# Exploring antibody mutations against a DRBM domain-containing protein

The target is a DRBM domain-containing protein from Pseudomonadota: MKKADPVLNYEEFPHLCYDVVKIEKAELPSGGSNGTCYRYVVANSVSSVTGYRQGTKREVTQYCAALIVDLNLRTIPKKKV

The starting antibody Fv, numbered sequentially along each chain: VH: QVQLQQWGAGLLKPSETLSLTCAVYGGSLSGQYWSWIRQPPGKGLEWIGEIDHSGGTNYNPSLKSRVTMSVDTSKNQFSLKVSSVTAADTAVYFCARSLGIGLWLDVWGKGTTVTVSS VL: QSVLTQPPSASGTPGQRVSISCSGSSSNIGIASVWWYQQLPGTAPKLLIFQNNVRPSGVPDRFSGSKSGTSASLAISGLRSEDEADYYCAAHDVDLPMNVFGTGTKVTVL

Backbone model:
């Protein structure tokens, strides 16, 4: 199965575009763990997503990048192909 | 369709407080973010901070101790104050809109020149 | 001050292609989208590119953006005299956190 990547209609729906707002070192909400934890915030004009992720800064950054791609794919209307 | 009109005192003496206001036309303060940016003569752009309609702020860390932003929702306006100004605060000041925290600035005011004399 | 580095100038003749680089870091360009602004003399900046490579309505398709790693590029093809301006890259820095601008590039049309 061959599937072209969708073309998102950023031009008409810029208010729906998610981007990464914050990544900061944090404690897990459960109060303790091995390793480093980060709180992240990703947001668009109307919504924000806050979460915690255990890992290195690089790993959490990569996770947020993938999260942005997924959120935009689900949120921004596609152009006709 | 959103338009920004800005004003404030253009000539200050050292140690005074800079005060600028930006009015929003063709839209509401709510649901969007409102920024101030400055540009010293012949130099680049410096982001000062942003505020939402509820008064939540995020400031440039290098300016945070001297900067206060506020909103007046009844007038559909937001404002900037910079305390204890020096010649280094001489710049053109722009207000601008962002659709969300950490998103691009898509609508800009025309700028207000502020000069701090000696 | 600026966190993103651009060349101070770039030039070309009409019809040619000019590229402007923008060098950032993993806390800004490496994770967040890149924006570009055009500033004509005596005017406010105008949004030229958002989301790395998206043109707002009214921006000619001879302007294009790209990003790779922690760097970004704006290209102007078919250079025209009206493109003579200052150009700034920008992005959100997630560590500061704040919006940051590039050092600016003056484009001259020869």
């Amino acid at each position: 199965m061959k599937k072209a990547d969708p073309v998102l209609n950023y031009e008409e729906f810029p208010h729906l575009c998610y981007d990464v707002v914050k990544i900061e070192k944090a404690e897990l909400p459960s109060g303790g763990s091995n390793g480093t934890c980060y709180r992240y915030v990703v947001a668009n004009s109307v919504s924000s997503v806050t979460g915690y992720r255990q890992g290195t800064k690089r790993e959490v950054t990569q996770y947020c990048a993938a999260l942005i791609v997924d959120l935009n794919l689900r949120t921004i209307p596609k152009k006709k192909v | 369709q959103v338009q920004l009109q800005q004003w404030g005192a253009g000539l200050l003496k050292p140690s005074e407080t800079l005060s600028l206001t930006c009015a929003v036309y063709g839209g509401s303060l709510s649901g969007q973010y409102w920024s101030w940016i400055r540009q010293p003569p012949g130099k680049g752009l410096e982001w000062i901070g942003e505020i939402d309609h509820s008064g939540g702020t995020n400031y440039n860390p290098s300016l945070k101790s001297r900067v206060t932003m506020s909103v007046d929702t009844s007038k559909n306006q937001f404002s900037l104050k910079v305390s204890s100004v020096t010649a280094a605060d001489t710049a053109v000041y722009f207000c601008a809109r962002s659709l969300g925290i950490g998103l691009w600035l898509d609508v800009w005011g025309k700028g207000t020149t502020v000069t701090v004399s000696s | 001050q600026s966190v993103l580095t651009q060349p101070p100038s770039a030039s070309g003749t009409p019809g040619q292609r000019v590229s402007i680089s923008c060098s950032g870091s993993s806390s800004n360009i490496g994770i967040a989208s890149v924006w570009w602004y055009q500033q004509l003399p005596g005017t406010a900046p105008k949004l030229l590119i958002f989301q790395n490579n998206v043109r707002p309505s009214g921006v000619p398709d001879r302007f294009s953006g790209s990003k790779s790693g922690t760097s970004a590029s704006l290209a102007i093809s078919g250079l025209r005299s009206e493109d003579e301006a200052d150009y700034y890259c920008a992005a959100h820095d997630v560590d500061l956190p704040m919006n940051v601008f590039g050092t600016g590039t003056k484009v001259t049309v020869l």

All structures and effects described here are computed predictions, assessed at the binding interface rather than measured.

## Light-chain F50→W and V94→Y

In the starting design, our first reference, framework F50 rests against target Y10 and P14, while V94 in CDR-L3 meets target V20 and K22. What happens when they become tryptophan and tyrosine?

The predicted effect is strongly negative. The mutant cannot be placed reliably on the target. The larger rings may crowd the interface, though either mutation could be responsible.

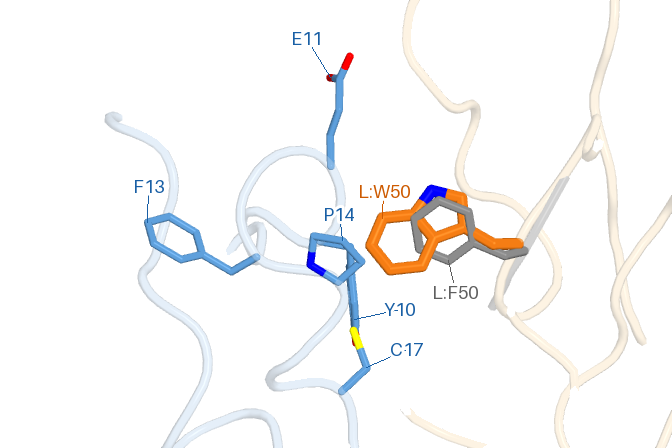
Light-chain F50→W overlaid on the reference pose, with the old side chain gray, the new one orange and target residues, including Y10 and P14, blue. Here and below, any dashes link polar atoms that lie close in one sampled model; the discussion ignores those that don't recur across predictions.

## Light-chain Q51→R and H92→Y

Q51 in CDR-L2 lies against target Y10 and C17, and H92 in CDR-L3 against target V21. How do arginine and tyrosine fare in their places?

This mutant is expected to be a weaker binder. Its pose is uncertain, and the effect of added charge at 51 cannot be separated from that of a larger ring at 92.

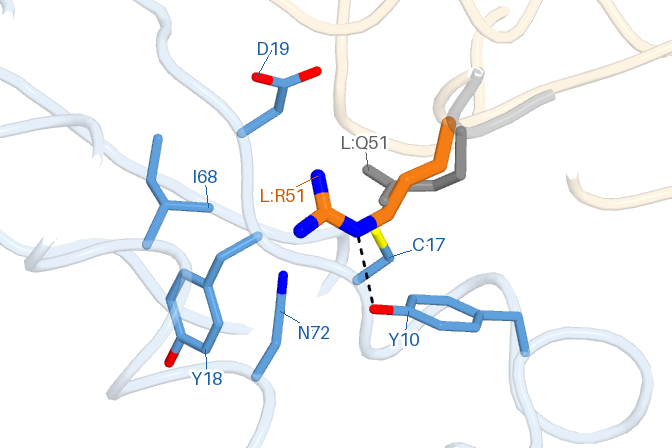
Light-chain Q51→R near target Y10, C17 and D19.

## Light-chain H92→T

What if only H92 changes, offering target V21 a small, branched threonine?

Predicted affinity is lower. No dependable pose emerges, but threonine may be too short to preserve histidine's packing.

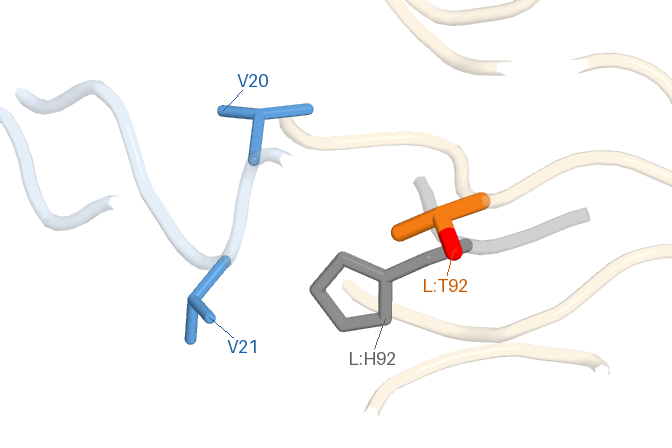
Light-chain H92→T with target V20 and V21.

## Light-chain A32→I

A32 in CDR-L1 only grazes target D19 and V20. What does a larger hydrophobic side chain do here?

The mutation is expected to hurt badly, and the binding geometry is unresolved. Perhaps there is no room for a branched side chain: sparse contact need not mean empty space.

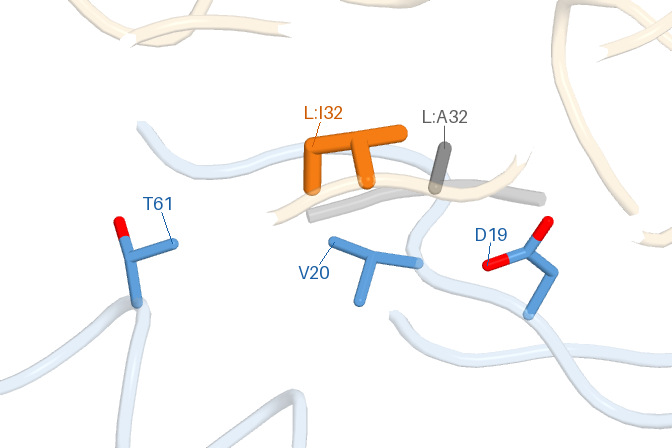
Light-chain A32→I with target D19, V20 and T61.

## Heavy-chain L103→Y and light-chain A32→R

Heavy-chain L103 in CDR-H3 sits against target N44, while light-chain A32 borders the target's acidic D19. How does a tyrosine at 103 combine with a positively charged arginine at 32?

The predicted effect is negative. Without a reliable pose, there is no evidence of a salt bridge to target D19. Crowding at 32 would fit both replacements tried there, although the tyrosine may also contribute.

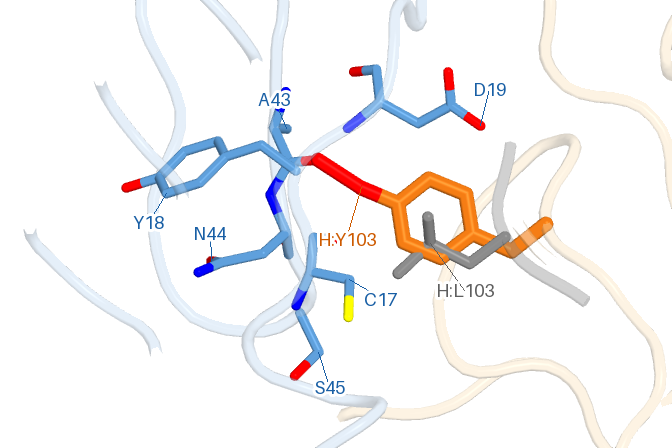
Heavy-chain L103→Y near target D19, A43 and N44.

## Heavy-chain I101→E and light-chain Q51→H

Heavy-chain I101 in CDR-H3 hardly reaches target V21, and light-chain Q51 contacts target Y10 and C17. What follows from making them glutamate and histidine?

Predicted affinity is much higher, and this mutant becomes the reference. E101 now packs against target V21, H51 retains both of glutamine's partners, and light-chain V54 gains contact with target E11. Glutamate's flexible stem may reach the valine more easily, and histidine's ring may suit the tyrosine, but neither mutation can be credited alone.

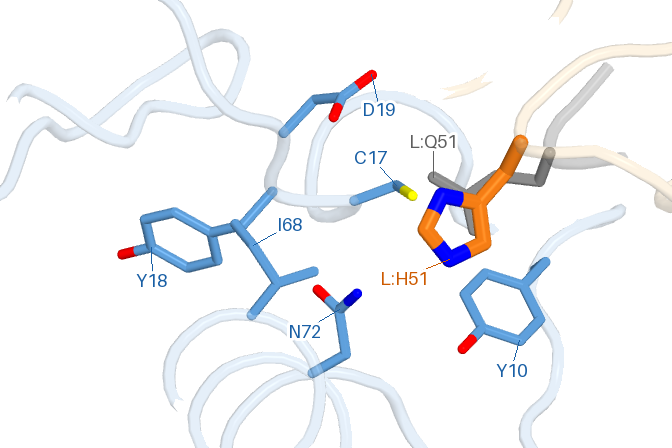
Light-chain Q51→H near target Y10, C17 and Y18.

## Heavy-chain S98→A

S98 in CDR-H3 has no consistent contact with the target. Does removing its hydroxyl matter?

The mutation is expected to help and is carried forward. Alanine makes no lasting target contact either, so contacts do not explain the gain. An effect on loop shape is one possibility.

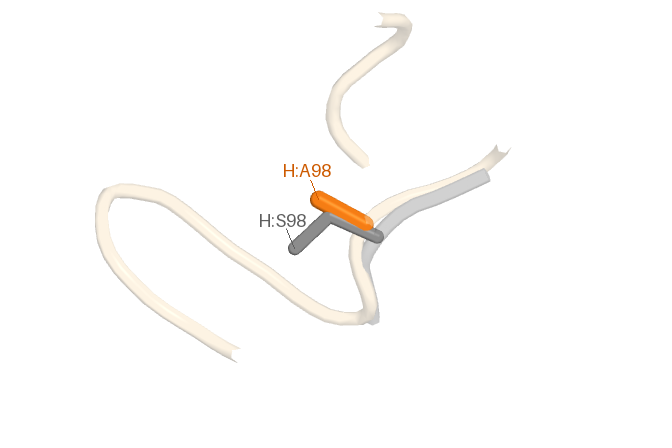
Heavy-chain S98→A, with no target residue close enough to draw.

## Light-chain F50→P

F50 lays its aromatic ring against target Y10 and P14. How does proline's compact ring compare?

Predicted affinity is lower. P50 merely brushes target P14, heavy-chain L99 and W104 lose their packing on that residue, and L99 loses its backbone hydrogen bond to target S45.

Other contacts appear: L99 meets target H15, heavy-chain E101 forms a salt bridge with target K22, and light-chain H51 hydrogen-bonds to the backbone of target Y18. These apparently cannot replace the packing that phenylalanine supports.

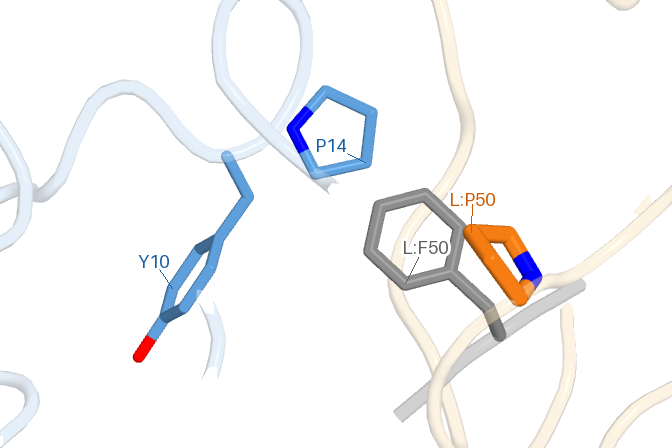
Light-chain F50→P with target Y10 and P14.

## Light-chain R55→Q

R55 in CDR-L2 makes only glancing contact with the target's acidic E11. What happens when neutral glutamine replaces it?

Predicted affinity is essentially unchanged, so the reference keeps arginine. Glutamine touches target E11 just as lightly, suggesting that this charge contributes little.

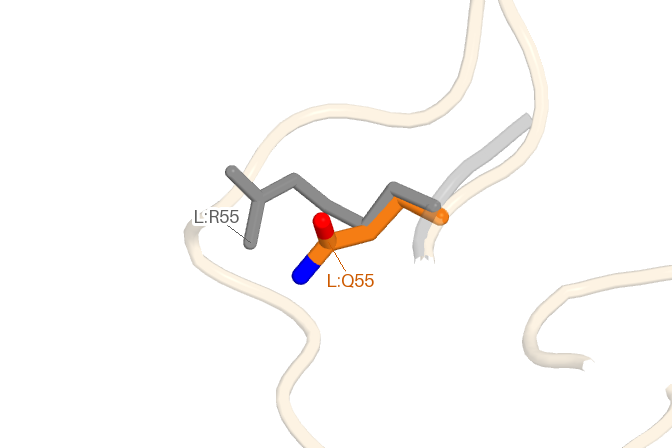
Light-chain R55→Q, with no target residue near enough to show.

## Light-chain H92→R

In the current reference, H92 packs against target V21 and hydrogen-bonds to its backbone. What does a longer, more flexible arginine do?

This mutant is expected to be a stronger binder and becomes the reference. R92 keeps both interactions. Elsewhere in the light chain, H51 gains a hydrogen bond to target Y10, V94 gains packing on target V20, and I31 exchanges target I23 for A65. Arginine's reach, which threonine lacks, may preserve the contact while letting neighboring loops settle.

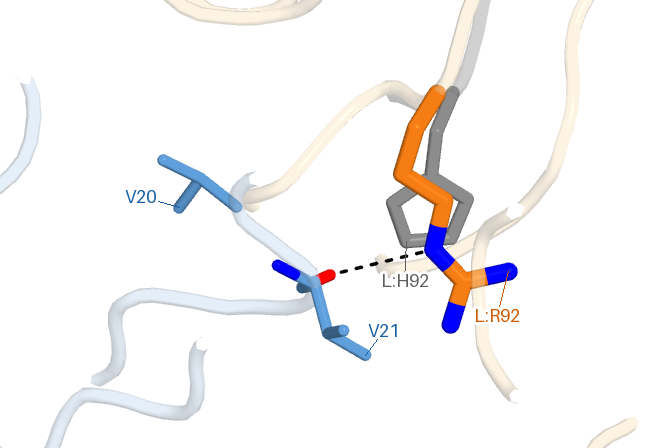
Light-chain H92→R with target V20 and V21.

## Light-chain S33→D

S33 in CDR-L1 hydrogen-bonds to target D19 through both backbone and side chain. How does aspartate fare in that role?

The predicted effect is strongly negative, and the model finds no convincing pose. The likely reason is that a hydroxyl donor gives way to a negative charge facing another.

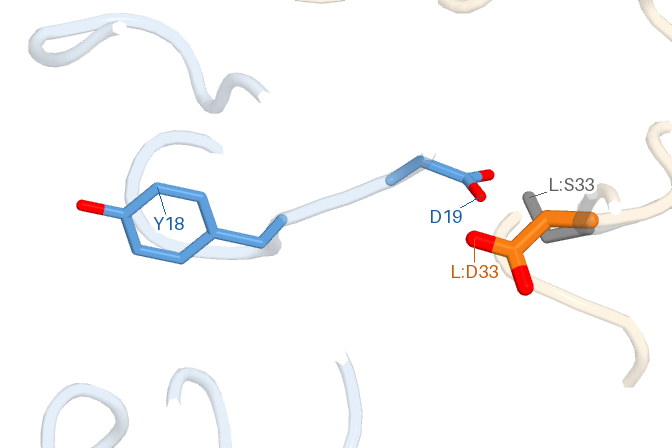
Light-chain S33→D overlaid on the reference pose, with target Y18 and D19.

## Heavy-chain G100→D

G100 in CDR-H3 skims target N44 and S45. What comes of offering these polar neighbors an aspartate?

Predicted affinity is far lower. The mutant's placement is too uncertain to assign contacts, but the loop may need glycine's small size or backbone freedom.

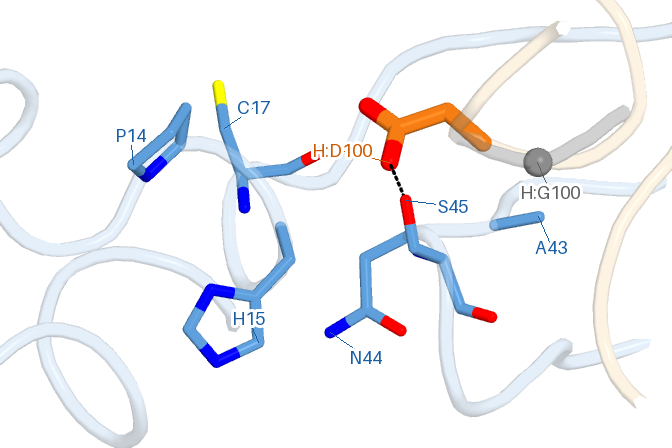
Heavy-chain G100→D near target A43, N44 and S45.

## Heavy-chain G31→A and G102→M

G31 in CDR-H1 lightly touches target S45, as G102 in CDR-H3 does target V21. What if both glycines acquire side chains?

The pair is expected to hurt considerably. A31 remains peripheral, while M102 packs against target V21. Heavy-chain E101 shifts from target V21 to A43, heavy-chain L103 shifts from target N44 to D19, and heavy-chain L99 loses its backbone hydrogen bond to target S45. Methionine may win its contact by displacing its neighbors, though it is not tested alone.

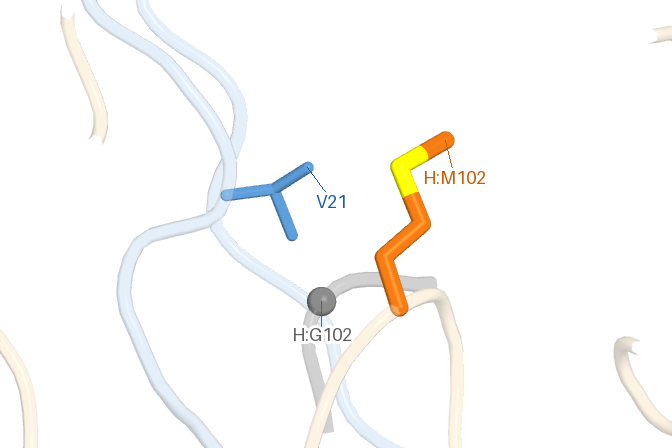
Heavy-chain G102→M with target V21.

## Heavy-chain L99→I and G100→R

In CDR-H3, L99 rests on target P14 and makes a backbone hydrogen bond to target S45, while G100 just reaches target N44 and S45. How do isoleucine and arginine compare?

The mutant is expected to be a much weaker binder. I99 packs against target H15 and S45, giving up both of leucine's interactions. R100 contacts target N44 and S45 and hydrogen-bonds to the N44 backbone. As with aspartate at 100, losing glycine may strain the loop, but isoleucine could share the blame.

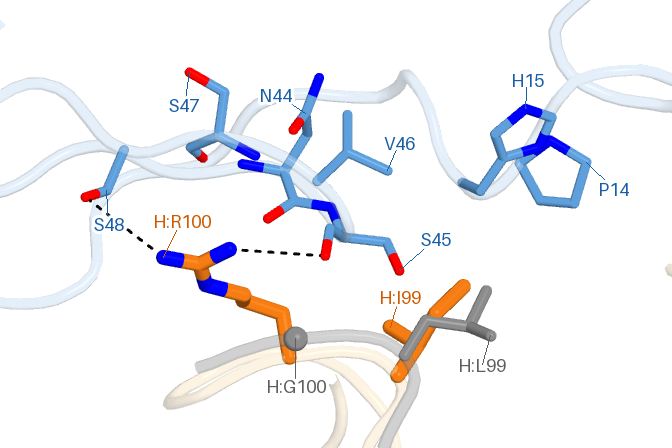
Heavy-chain L99→I and G100→R near target P14, H15, N44 and S45.

## Heavy-chain E101→M

E101 lies against the target's hydrophobic V21. What happens with nonpolar methionine instead?

The predicted effect is negative, so glutamate stays. M101 packs against target V21 and A43, and its backbone hydrogen-bonds to that of target N44. The backbone bond to target S45 passes from heavy-chain L99 to G100, and heavy-chain L103 leaves target N44 for D19. This rearrangement, or the lost charge, may outweigh the added contacts.

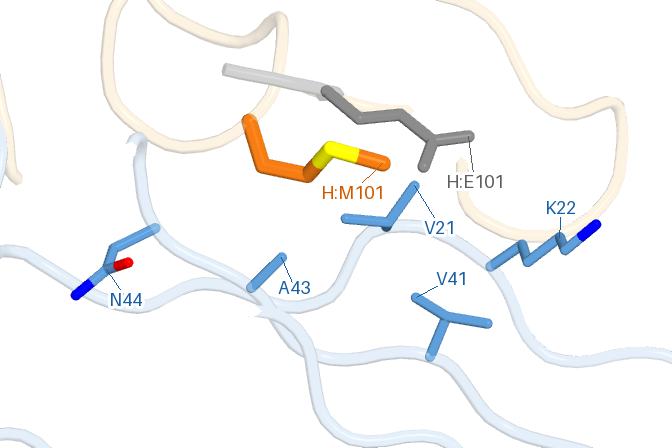
Heavy-chain E101→M near target V21, A43 and N44.

## Heavy-chain S98→A and I101→E with light-chain Q51→H and H92→R

The best design in the series carries these four mutations and has much higher predicted affinity than the start: VH: QVQLQQWGAGLLKPSETLSLTCAVYGGSLSGQYWSWIRQPPGKGLEWIGEIDHSGGTNYNPSLKSRVTMSVDTSKNQFSLKVSSVTAADTAVYFCARALGEGLWLDVWGKGTTVTVSS VL: QSVLTQPPSASGTPGQRVSISCSGSSSNIGIASVWWYQQLPGTAPKLLIFHNNVRPSGVPDRFSGSKSGTSASLAISGLRSEDEADYYCAARDVDLPMNVFGTGTKVTVL

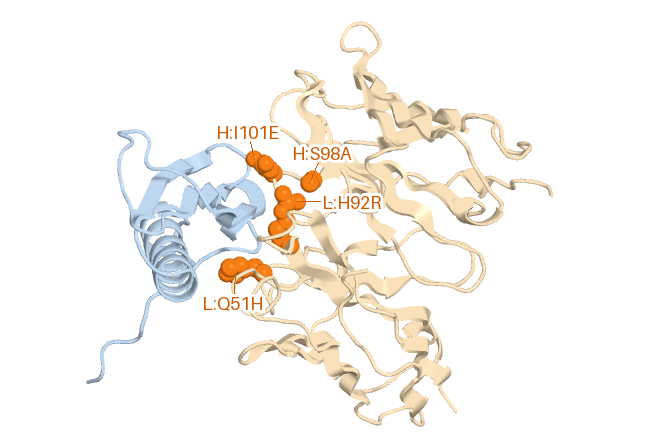
The whole final complex, with the target pale blue, the binder pale orange and side chains that differ from the start as orange spheres.

In the light chain, the predictions favor moderately sized rings, F50 and H51, against the target patch of Y10, P14 and C17. They also favor a small hydrogen-bond donor, S33, facing target D19, and a long donor, R92, at target V21. Hydrophobic I31 and V94 pack around target V20, and D95 forms a salt bridge with target K57, although none of these three is varied alone.

In the heavy chain, the favored CDR-H3 places hydrophobic L99 and W104 on target P14, glutamate at 101 on target V21, and L103 on target N44. It has alanine at 98 and keeps the backbone hydrogen bond from L99 to target S45.

The predictions argue against acid at light-chain 33, bulk at light-chain 32, proline at light-chain 50, threonine at light-chain 92, and replacing glycine at heavy-chain 100 or, less certainly, 102. Here, new contacts that come at the expense of the existing CDR-H3 arrangement go with lower predicted affinity.